# Mutating an antibody Fv against a bacterial recombinase

How does a protein grip a surface that mixes exposed backbone, nonpolar side chains and charges? Backbone groups need hydrogen-bond partners, nonpolar groups need a close fit, and charges are costly to strip of water. This site on a bacterial recombinase presents all three to an antibody Fv.

Target sequence: MSKPIDMTGLAIPKQGGVKRNRAYKTRLVAFHIERVVGMGCLVCGRPAQYHHSLLYKPRREDRGYPLCSAHHTDTRDSVHQMGERKFLAEYFIPLTWARDEWNKSQRLFEEK

Starting Fv: VH: QVQLVESGGNVVQPGRSLRLSCTASGFTFKYYWMHWVRQAPDKGLEWVAIINPNGGLIFYADSVKGRFTISRDNSKDTLYLQMNSLRAEDTAVYYCAKQDEPSGGRSSMAVWGQGTTVTVSS VL: DIQMTQSPSTLSASVGDRVTITCRASQSIYDNLAWYQQKPGKAPKLLIYKASTLQSGVPSRFSGSGSGTEFTLTISGLQPDDFATYYCQQLRSLGTFGQGTKVEIK

Co-folded model of the target and the binder:
């Protein structure tokens, strides 16, 4: 697949004296996805995929959840089969979780 | 054998800190939600905190928010409770408990440690 | 927050008695309720989960019933080993406990 990372809606803070280019934004999103997926599934801890939140149109790369295949797509208990709002409520995942992890990724990425 | 063993309980003055540990064996620790539950002398059980398998979801009882931090190290099969700004009312036996199923707080706990005692006295 | 209210706080009974302990939730928890037994100096022991399912190794004289907001634990033919404190726990939202029921020898 050749589709580039969607940068629409990303909140990229201005860094003093240095403009942030498209390559920087692409690296930040990649860092974020790798960090979040590396956490494992929010429900069961098994190896995760990155679930892009369904609550945004167009979709946002900075709003996602680490979920294993069972909780992502494959079962009736998955986010795709339950619907995201019901899934988040069922597993006590705050609506702010994805935003807060994006903010944390930005801080960690900047501190390198 | 599925087992949980708590440690780190002590006698301390108010305002001090303690760190409790809970070492797990006999199951794949990283797949389970884990709880801390406490019991003051001659009182009932009080739920304290829960952490999901990957550490990304954490919840506290209102009585400990801002003072206690639950964490886990899945490479060491160990659960932690960092207790800061301790108060007399934090005096209790502290249990760790394993959630039986990955139900986000909807599953019972069949496996408990024996507890570790924290006494906060002036 | 879901509040759990147990009754009675203390119960005096004799060996052989039928004992009933009640737990009420401040809002519906469906069948998301567990019962625990605790003896002095010991960790709690799971008796019943999902309101009515008996945990493996628990004697059949223990039974649970109820759904929604009203739940009961029944011990049919109380034995000496059953003198203990019993707790309900709601499992719908973060696992709060009832205040406990102590079952004592009459």
């Amino acid at each position: 697949m050749s589709k580039p990372i969607d940068m629409t809606g990303l909140a990229i803070p201005k860094q003093g004296g240095v403009k942030r280019n498209r390559a920087y934004k692409t690296r930040l999103v990649a860092f974020h996805i790798e960090r979040v997926v590396g956490m494992g599934c929010l429900v069961c801890g098994r190896p995760a995929q990155y679930h892009h939140s369904l609550l945004y149109k167009p979709r946002r790369e900075d709003r996602g959840y680490p979920l294993c295949s069972a909780h992502h797509t494959d079962t009736r208990d998955s986010v795709h089969q339950m619907g995201e709002r019901k899934f988040l409520a069922e597993y006590f995942i705050p609506l702010t979780w994805a935003r807060d992890e994006w903010n944390k990724s930005q801080r960690l990425f900047e501190e390198k | 054998q599925v087992q949980l063993v708590e440690s780190g309980g002590n006698v301390v003055q108010p305002g001090r800190s303690l760190r409790l540990s809970c070492t797990a064996s006999g199951f794949t620790f990283k797949y389970y939600w884990m709880h801390w539950v406490r019991q003051a002398p001659d009182k009932g059980l009080e739920w304290v905190a829960i952490i999901n398998p990957n550490g990304g979801l954490i919840f506290y009882a209102d009585s400990v928010k801002g003072r206690f931090t639950i964490s886990r190290d899945n490479s060491k099969d160990t659960l932690y409770l960092q207790m800061n700004s301790l108060r007399a009312e934090d005096t209790a036996v502290y249990y760790c408990a394993k959630q039986d199923e990955p139900s986000g707080g909807r599953s019972s706990m069949a496996v408990w440690g024996q507890g570790t005692t924290v006494t906060v006295s002036s | 927050d879901i509040q759990m209210t147990q009754s009675p706080s203390t119960l005096s009974a004799s060996v052989g008695d039928r004992v009933t302990i009640t737990c009420r939730a401040s809002q519906s928890i469906y069948d998301n309720l567990a019962w625990y037994q605790q003896k002095p100096g010991k960790a709690p022991k799971l008796l019943i989960y999902k309101a009515s399912t008996l945990q493996s190794g628990v004697p059949s004289r223990f039974s649970g019933s109820g759904s929604g907001t009203e739940f009961t634990l029944t011990i049919s033919g109380l034995q000496p080993d059953d003198f203990a404190t019993y707790y309900c726990q709601q499992l719908r939202s973060l696992g709060t406990f009832g205040q406990g029921t102590k079952v004592e020898i009459k």

Every structure and effect described here comes from a computed prediction of the interface, and none is measured. HC and LC mark the antibody's heavy and light chains, each numbered sequentially, and residues without a chain label belong to the target. Each mutant is compared with its parent, the best design so far.

## R to W at HC position 106

With R to W at HC position 106, the Fv is predicted to bind far worse. This CDR-H3 arginine lies against E90, forming a salt bridge to its side chain and a hydrogen bond to its backbone. Tryptophan cannot pair with the charge, which may explain why the mutant has no reliable placement.

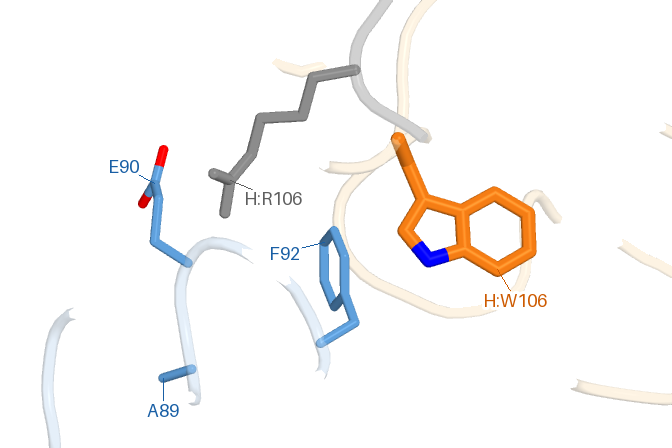
R to W at HC position 106 near A89, E90 and F92, with the old side chain gray, the new one orange and target residues blue. In every panel, a dashed line is a polar contact in that particular model; the text follows the consensus of the predictions, so the two can differ.

## N to F at HC position 54

N to F at HC position 54 is computed to be highly unfavorable. The asparagine, in CDR-H2, touches M39 and L42 and hydrogen-bonds to the G40 backbone. A phenyl ring is plausibly too bulky here, although its contacts cannot be assigned with confidence.

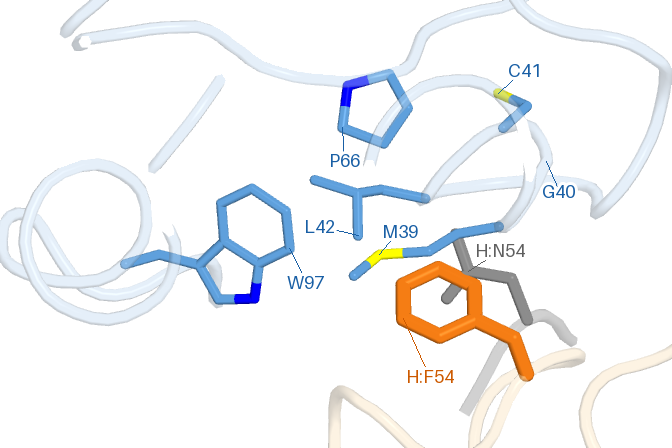
N to F at HC position 54, with M39, G40 and L42.

## Y to N at HC position 31

The modelled interface deteriorates with Y to N at HC position 31. The CDR-H1 tyrosine rests against G45 and R46. Glycine leaves its backbone open to a flat ring, and the shorter asparagine probably cannot cover that surface. The mutant's binding geometry is uncertain.

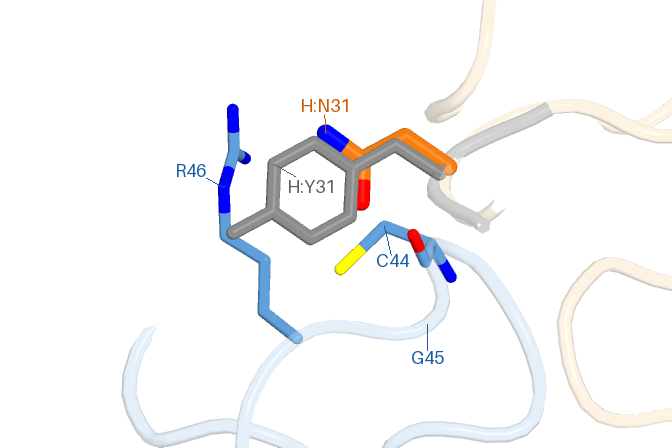
Y to N at HC position 31, beside C44, G45 and R46.

## S to D at LC position 93

S to D at LC position 93 is predicted to be beneficial. The CDR-L3 serine contacts F92, whereas aspartate only grazes it and the neighboring LC L94 now meets the ring. The benefit may therefore be indirect, since leucine suits an aromatic partner better than serine does. This mutant becomes the parent.

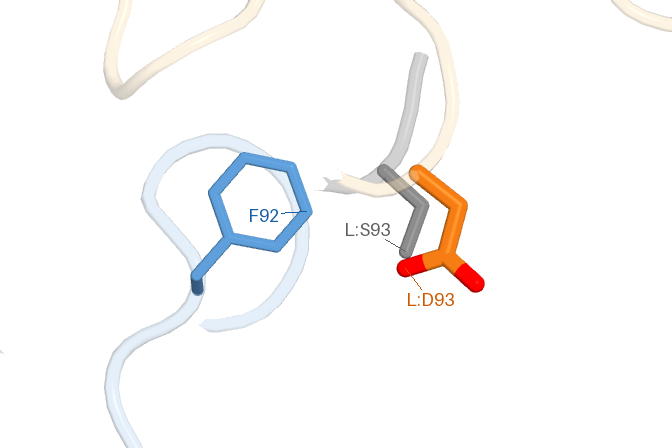
S to D at LC position 93, beside F92.

## Y to I at HC position 31

Y to I at HC position 31 is predicted to be strongly deleterious. No dependable arrangement replaces the tyrosine's contacts with G45 and R46. Hydrophobicity alone appears insufficient, perhaps because a branched side chain cannot lie flat as a ring does.

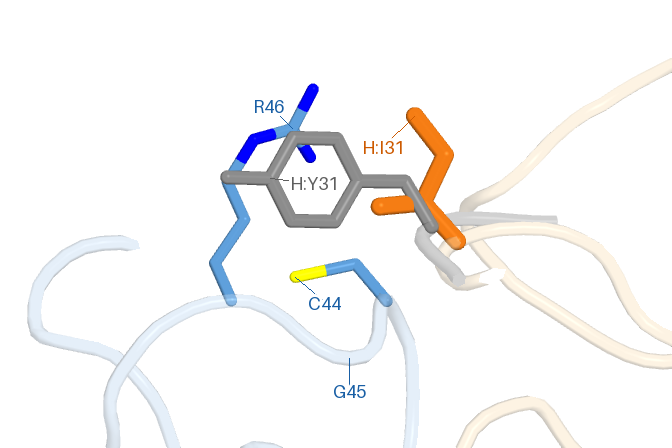
Y to I at HC position 31, with C44, G45 and R46.

## R to P at HC position 106

The modelled interface deteriorates sharply with R to P at HC position 106. In this parent, arginine touches F92 as well as engaging E90. Proline keeps only the F92 contact. As with tryptophan, losing the E90 interactions is a likely cost, and proline may also distort the loop.

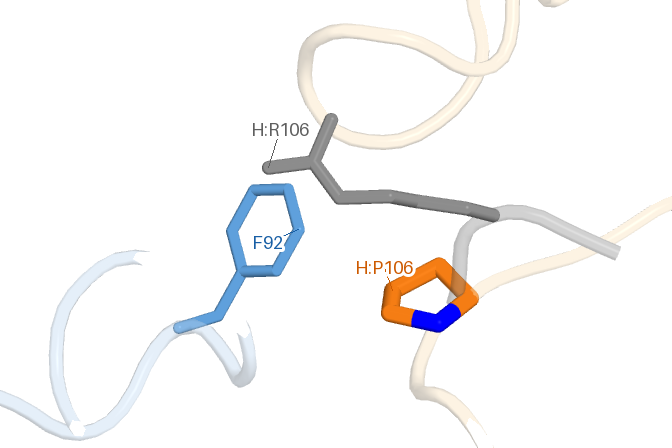
R to P at HC position 106 near F92, with the parent overlaid on the new pose.

## S to P at HC position 103

The mutant with S to P at HC position 103 is predicted to bind better. Serine only brushes Y91, but proline sits against F92, and its CDR-H3 neighbor HC P102 gains contact with V43. Meanwhile, HC R106 loses its salt bridge and hydrogen bond to E90 and its contact with F92. The new nonpolar packing, perhaps helped by a stiffer loop, seems to outweigh these losses. The mutation is carried forward.

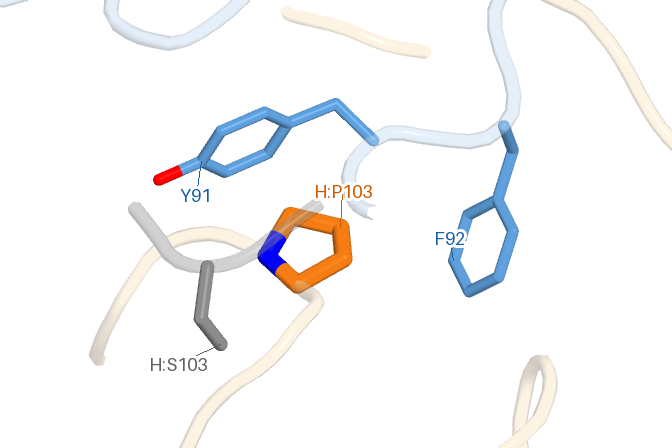
S to P at HC position 103, beside Y91 and F92.

## P to G at HC position 103

P to G at HC position 103 is computed to be unfavorable. Glycine gives up F92 and merely skims V43, C44, H71 and Y91. HC P102 loses V43, and LC R92 loses a salt bridge that it makes with E90 in the parent. HC R106 recovers its E90 and F92 interactions, but these apparently cannot make up for proline's packing and rigidity. The proline stays.

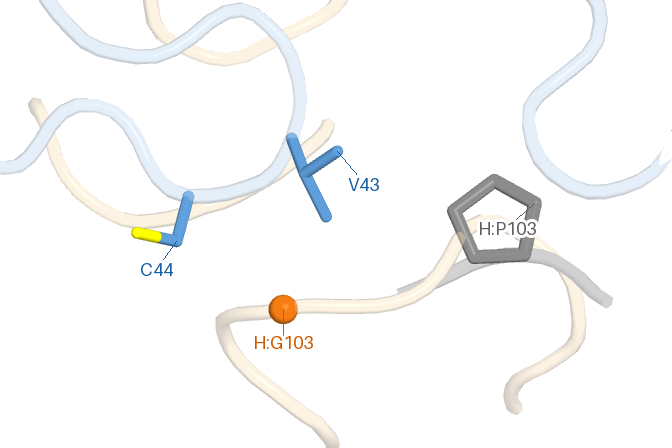
P to G at HC position 103 near V43 and C44, with the parent overlaid on the new pose.

## N to D at HC position 54

After N to D at HC position 54, the Fv is predicted to bind much worse, and its placement is unreliable. Aspartate nearly matches asparagine in shape, so charge is the probable culprit: a carboxylate would have to shed water beside M39, L42 and the G40 backbone.

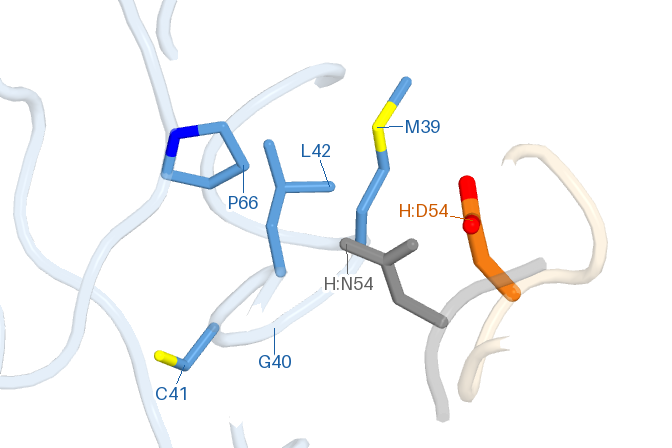
N to D at HC position 54, with M39, G40 and L42.

## G to E at HC position 56

G to E at HC position 56 is predicted to be neutral. The backbone of this CDR-H2 glycine hydrogen-bonds to W97. Glutamate instead lies against M39, L42 and W97, while bringing its negative charge near E101. Added packing may roughly offset the repulsion and the missing bond. The parent keeps its glycine.

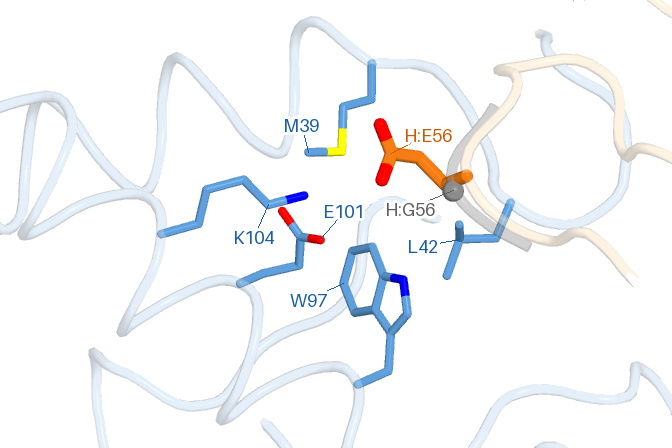
G to E at HC position 56, among M39, L42, W97 and E101.

## N to T at HC position 54

With N to T at HC position 54, the Fv is predicted to bind about as well as the parent. Threonine touches M39 and G40 but lacks the hydrogen bond to G40. Contact with L42 is lost both here and at HC L57, as is the bond from HC G56 to W97. Taken with phenylalanine and aspartate, this suggests that being small and uncharged matters more than the asparagine's hydrogen bond. The mutation is not retained.

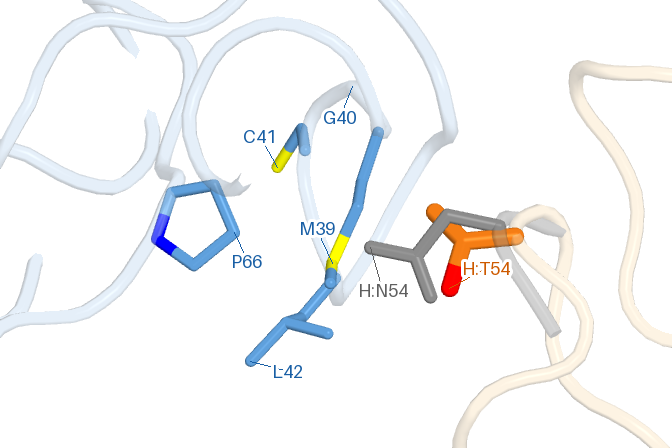
N to T at HC position 54, beside M39, G40 and L42.

## Y to R at HC position 31

Y to R at HC position 31 is predicted to be deleterious. Arginine preserves the contacts with G45 and R46 and adds a hydrogen bond to the G45 backbone. However, it places a positive charge near R46, and HC P53 loses contact with G45. These costs presumably exceed the value of the new bond.

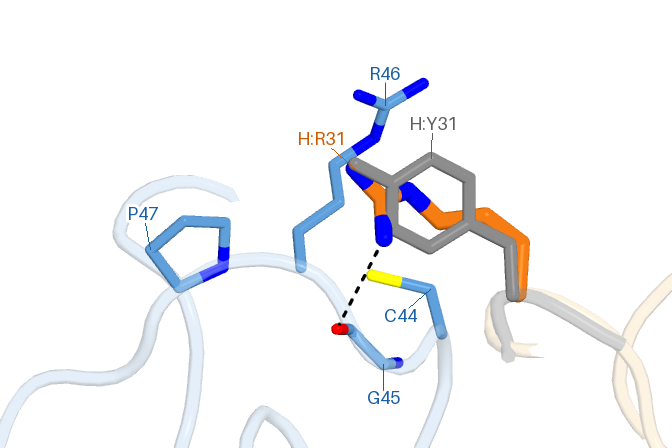
Y to R at HC position 31, with G45, R46 and P47.

## Y to E at HC position 31

Y to E at HC position 31 is computed to be very unfavorable. Glutamate forms a salt bridge with R46, and HC R106 regains one with E90. Yet the tyrosine's packing disappears, HC P102 leaves V43, and both HC P103 and LC L94 leave F92. Complementary charge seems a poor substitute for this much close contact.

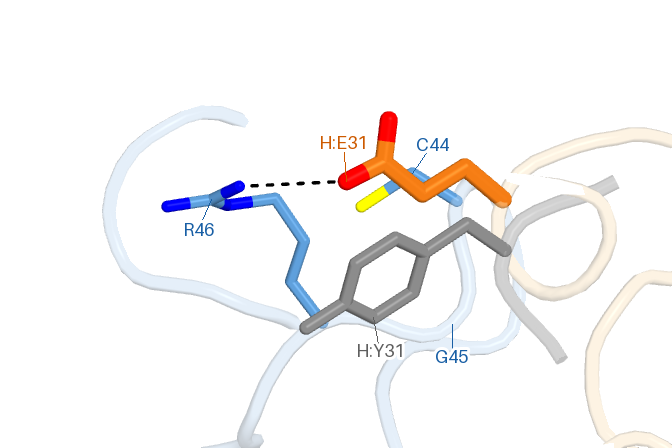
Y to E at HC position 31, near C44, G45 and R46.

## N to K at HC position 52

The modelled interface deteriorates severely with N to K at HC position 52. This CDR-H2 asparagine hydrogen-bonds to the L42 backbone. Lysine can also donate hydrogen bonds, but it is probably too long or too costly to bury, and no trustworthy complex emerges.

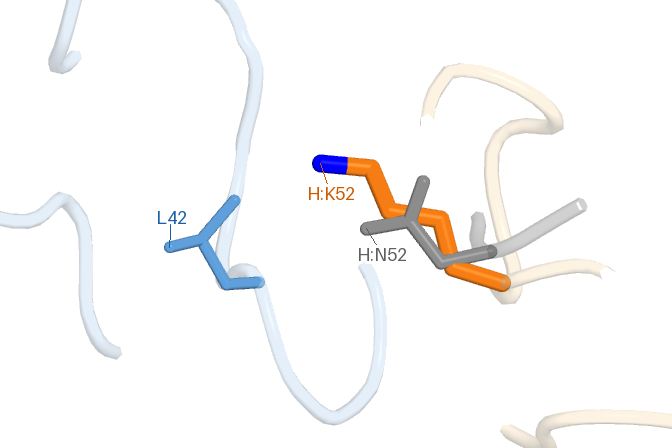
N to K at HC position 52, beside L42.

## N to L at HC position 52

N to L at HC position 52 gives a mutant predicted to bind far worse, again with uncertain geometry. Leucine is close to asparagine in size, but its side chain cannot hydrogen-bond to L42. Together with lysine, it points to a need for a short polar group at the proper distance.

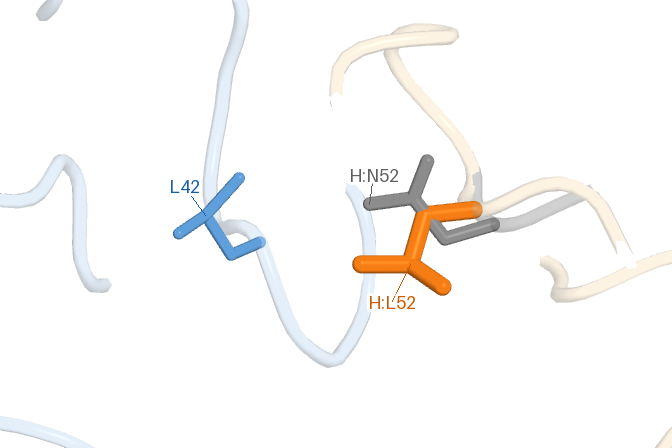
N to L at HC position 52, with L42.

## G to P at HC position 105

The modelled interface improves with G to P at HC position 105. Glycine makes no consistent contact, whereas proline nestles against Y91 and F92. Other CDR-H3 contacts rearrange: HC P103 moves from F92 to V43 and C44, HC P102 releases V43, and HC R106 takes over the E90 salt bridge from LC R92. Proline rings often stack well against aromatic rings, and this one may also steady the loop. The mutation is kept.

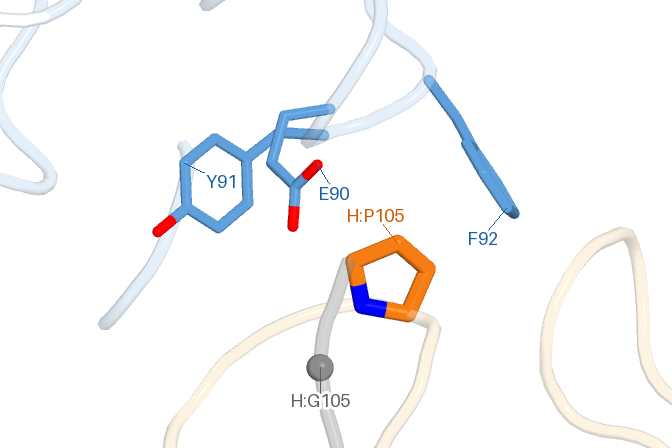
G to P at HC position 105 near E90, Y91 and F92, with the parent overlaid on the new pose.

## The resulting Fv and what the site favors

The best design combines S to D at LC position 93, S to P at HC position 103 and G to P at HC position 105. It is predicted to bind far better than the starting Fv, and its interface is modelled with confidence.

Final Fv: VH: QVQLVESGGNVVQPGRSLRLSCTASGFTFKYYWMHWVRQAPDKGLEWVAIINPNGGLIFYADSVKGRFTISRDNSKDTLYLQMNSLRAEDTAVYYCAKQDEPPGPRSSMAVWGQGTTVTVSS VL: DIQMTQSPSTLSASVGDRVTITCRASQSIYDNLAWYQQKPGKAPKLLIYKASTLQSGVPSRFSGSGSGTEFTLTISGLQPDDFATYYCQQLRDLGTFGQGTKVEIK

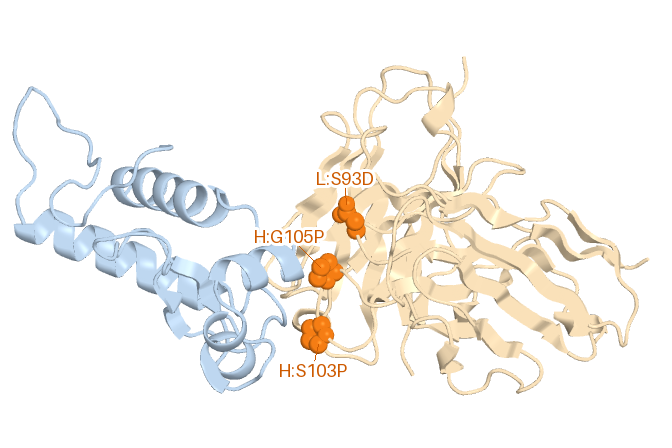
The whole final complex, with the target pale blue, the Fv pale orange and the mutated side chains as orange spheres.

Along the target's stretch from M39 to R46, the predictions favor close fit and backbone recognition. That means tyrosine at HC position 31 over G45 and R46, asparagine at HC position 52 bonded to L42, and a small uncharged side chain at HC position 54. HC W33, HC P53, HC L57 and HC F59 also contact the target, although no mutant tests them.

Around E90, Y91 and F92, the predictions favor nonpolar contact with the aromatic rings, supplied by HC P105 and LC L94, with aspartate at LC position 93 apparently helping indirectly. HC P103 extends the packing to V43 and C44. Arginine is preferred at HC position 106, facing E90, though its salt bridge can be traded for packing elsewhere.

The predictions argue against bulk or negative charge at HC position 54, long charged or nonpolar side chains at HC position 52, and tryptophan or proline at HC position 106. They also disfavor glycine at HC position 103 and giving up the ring of HC Y31, even for a new hydrogen bond or salt bridge.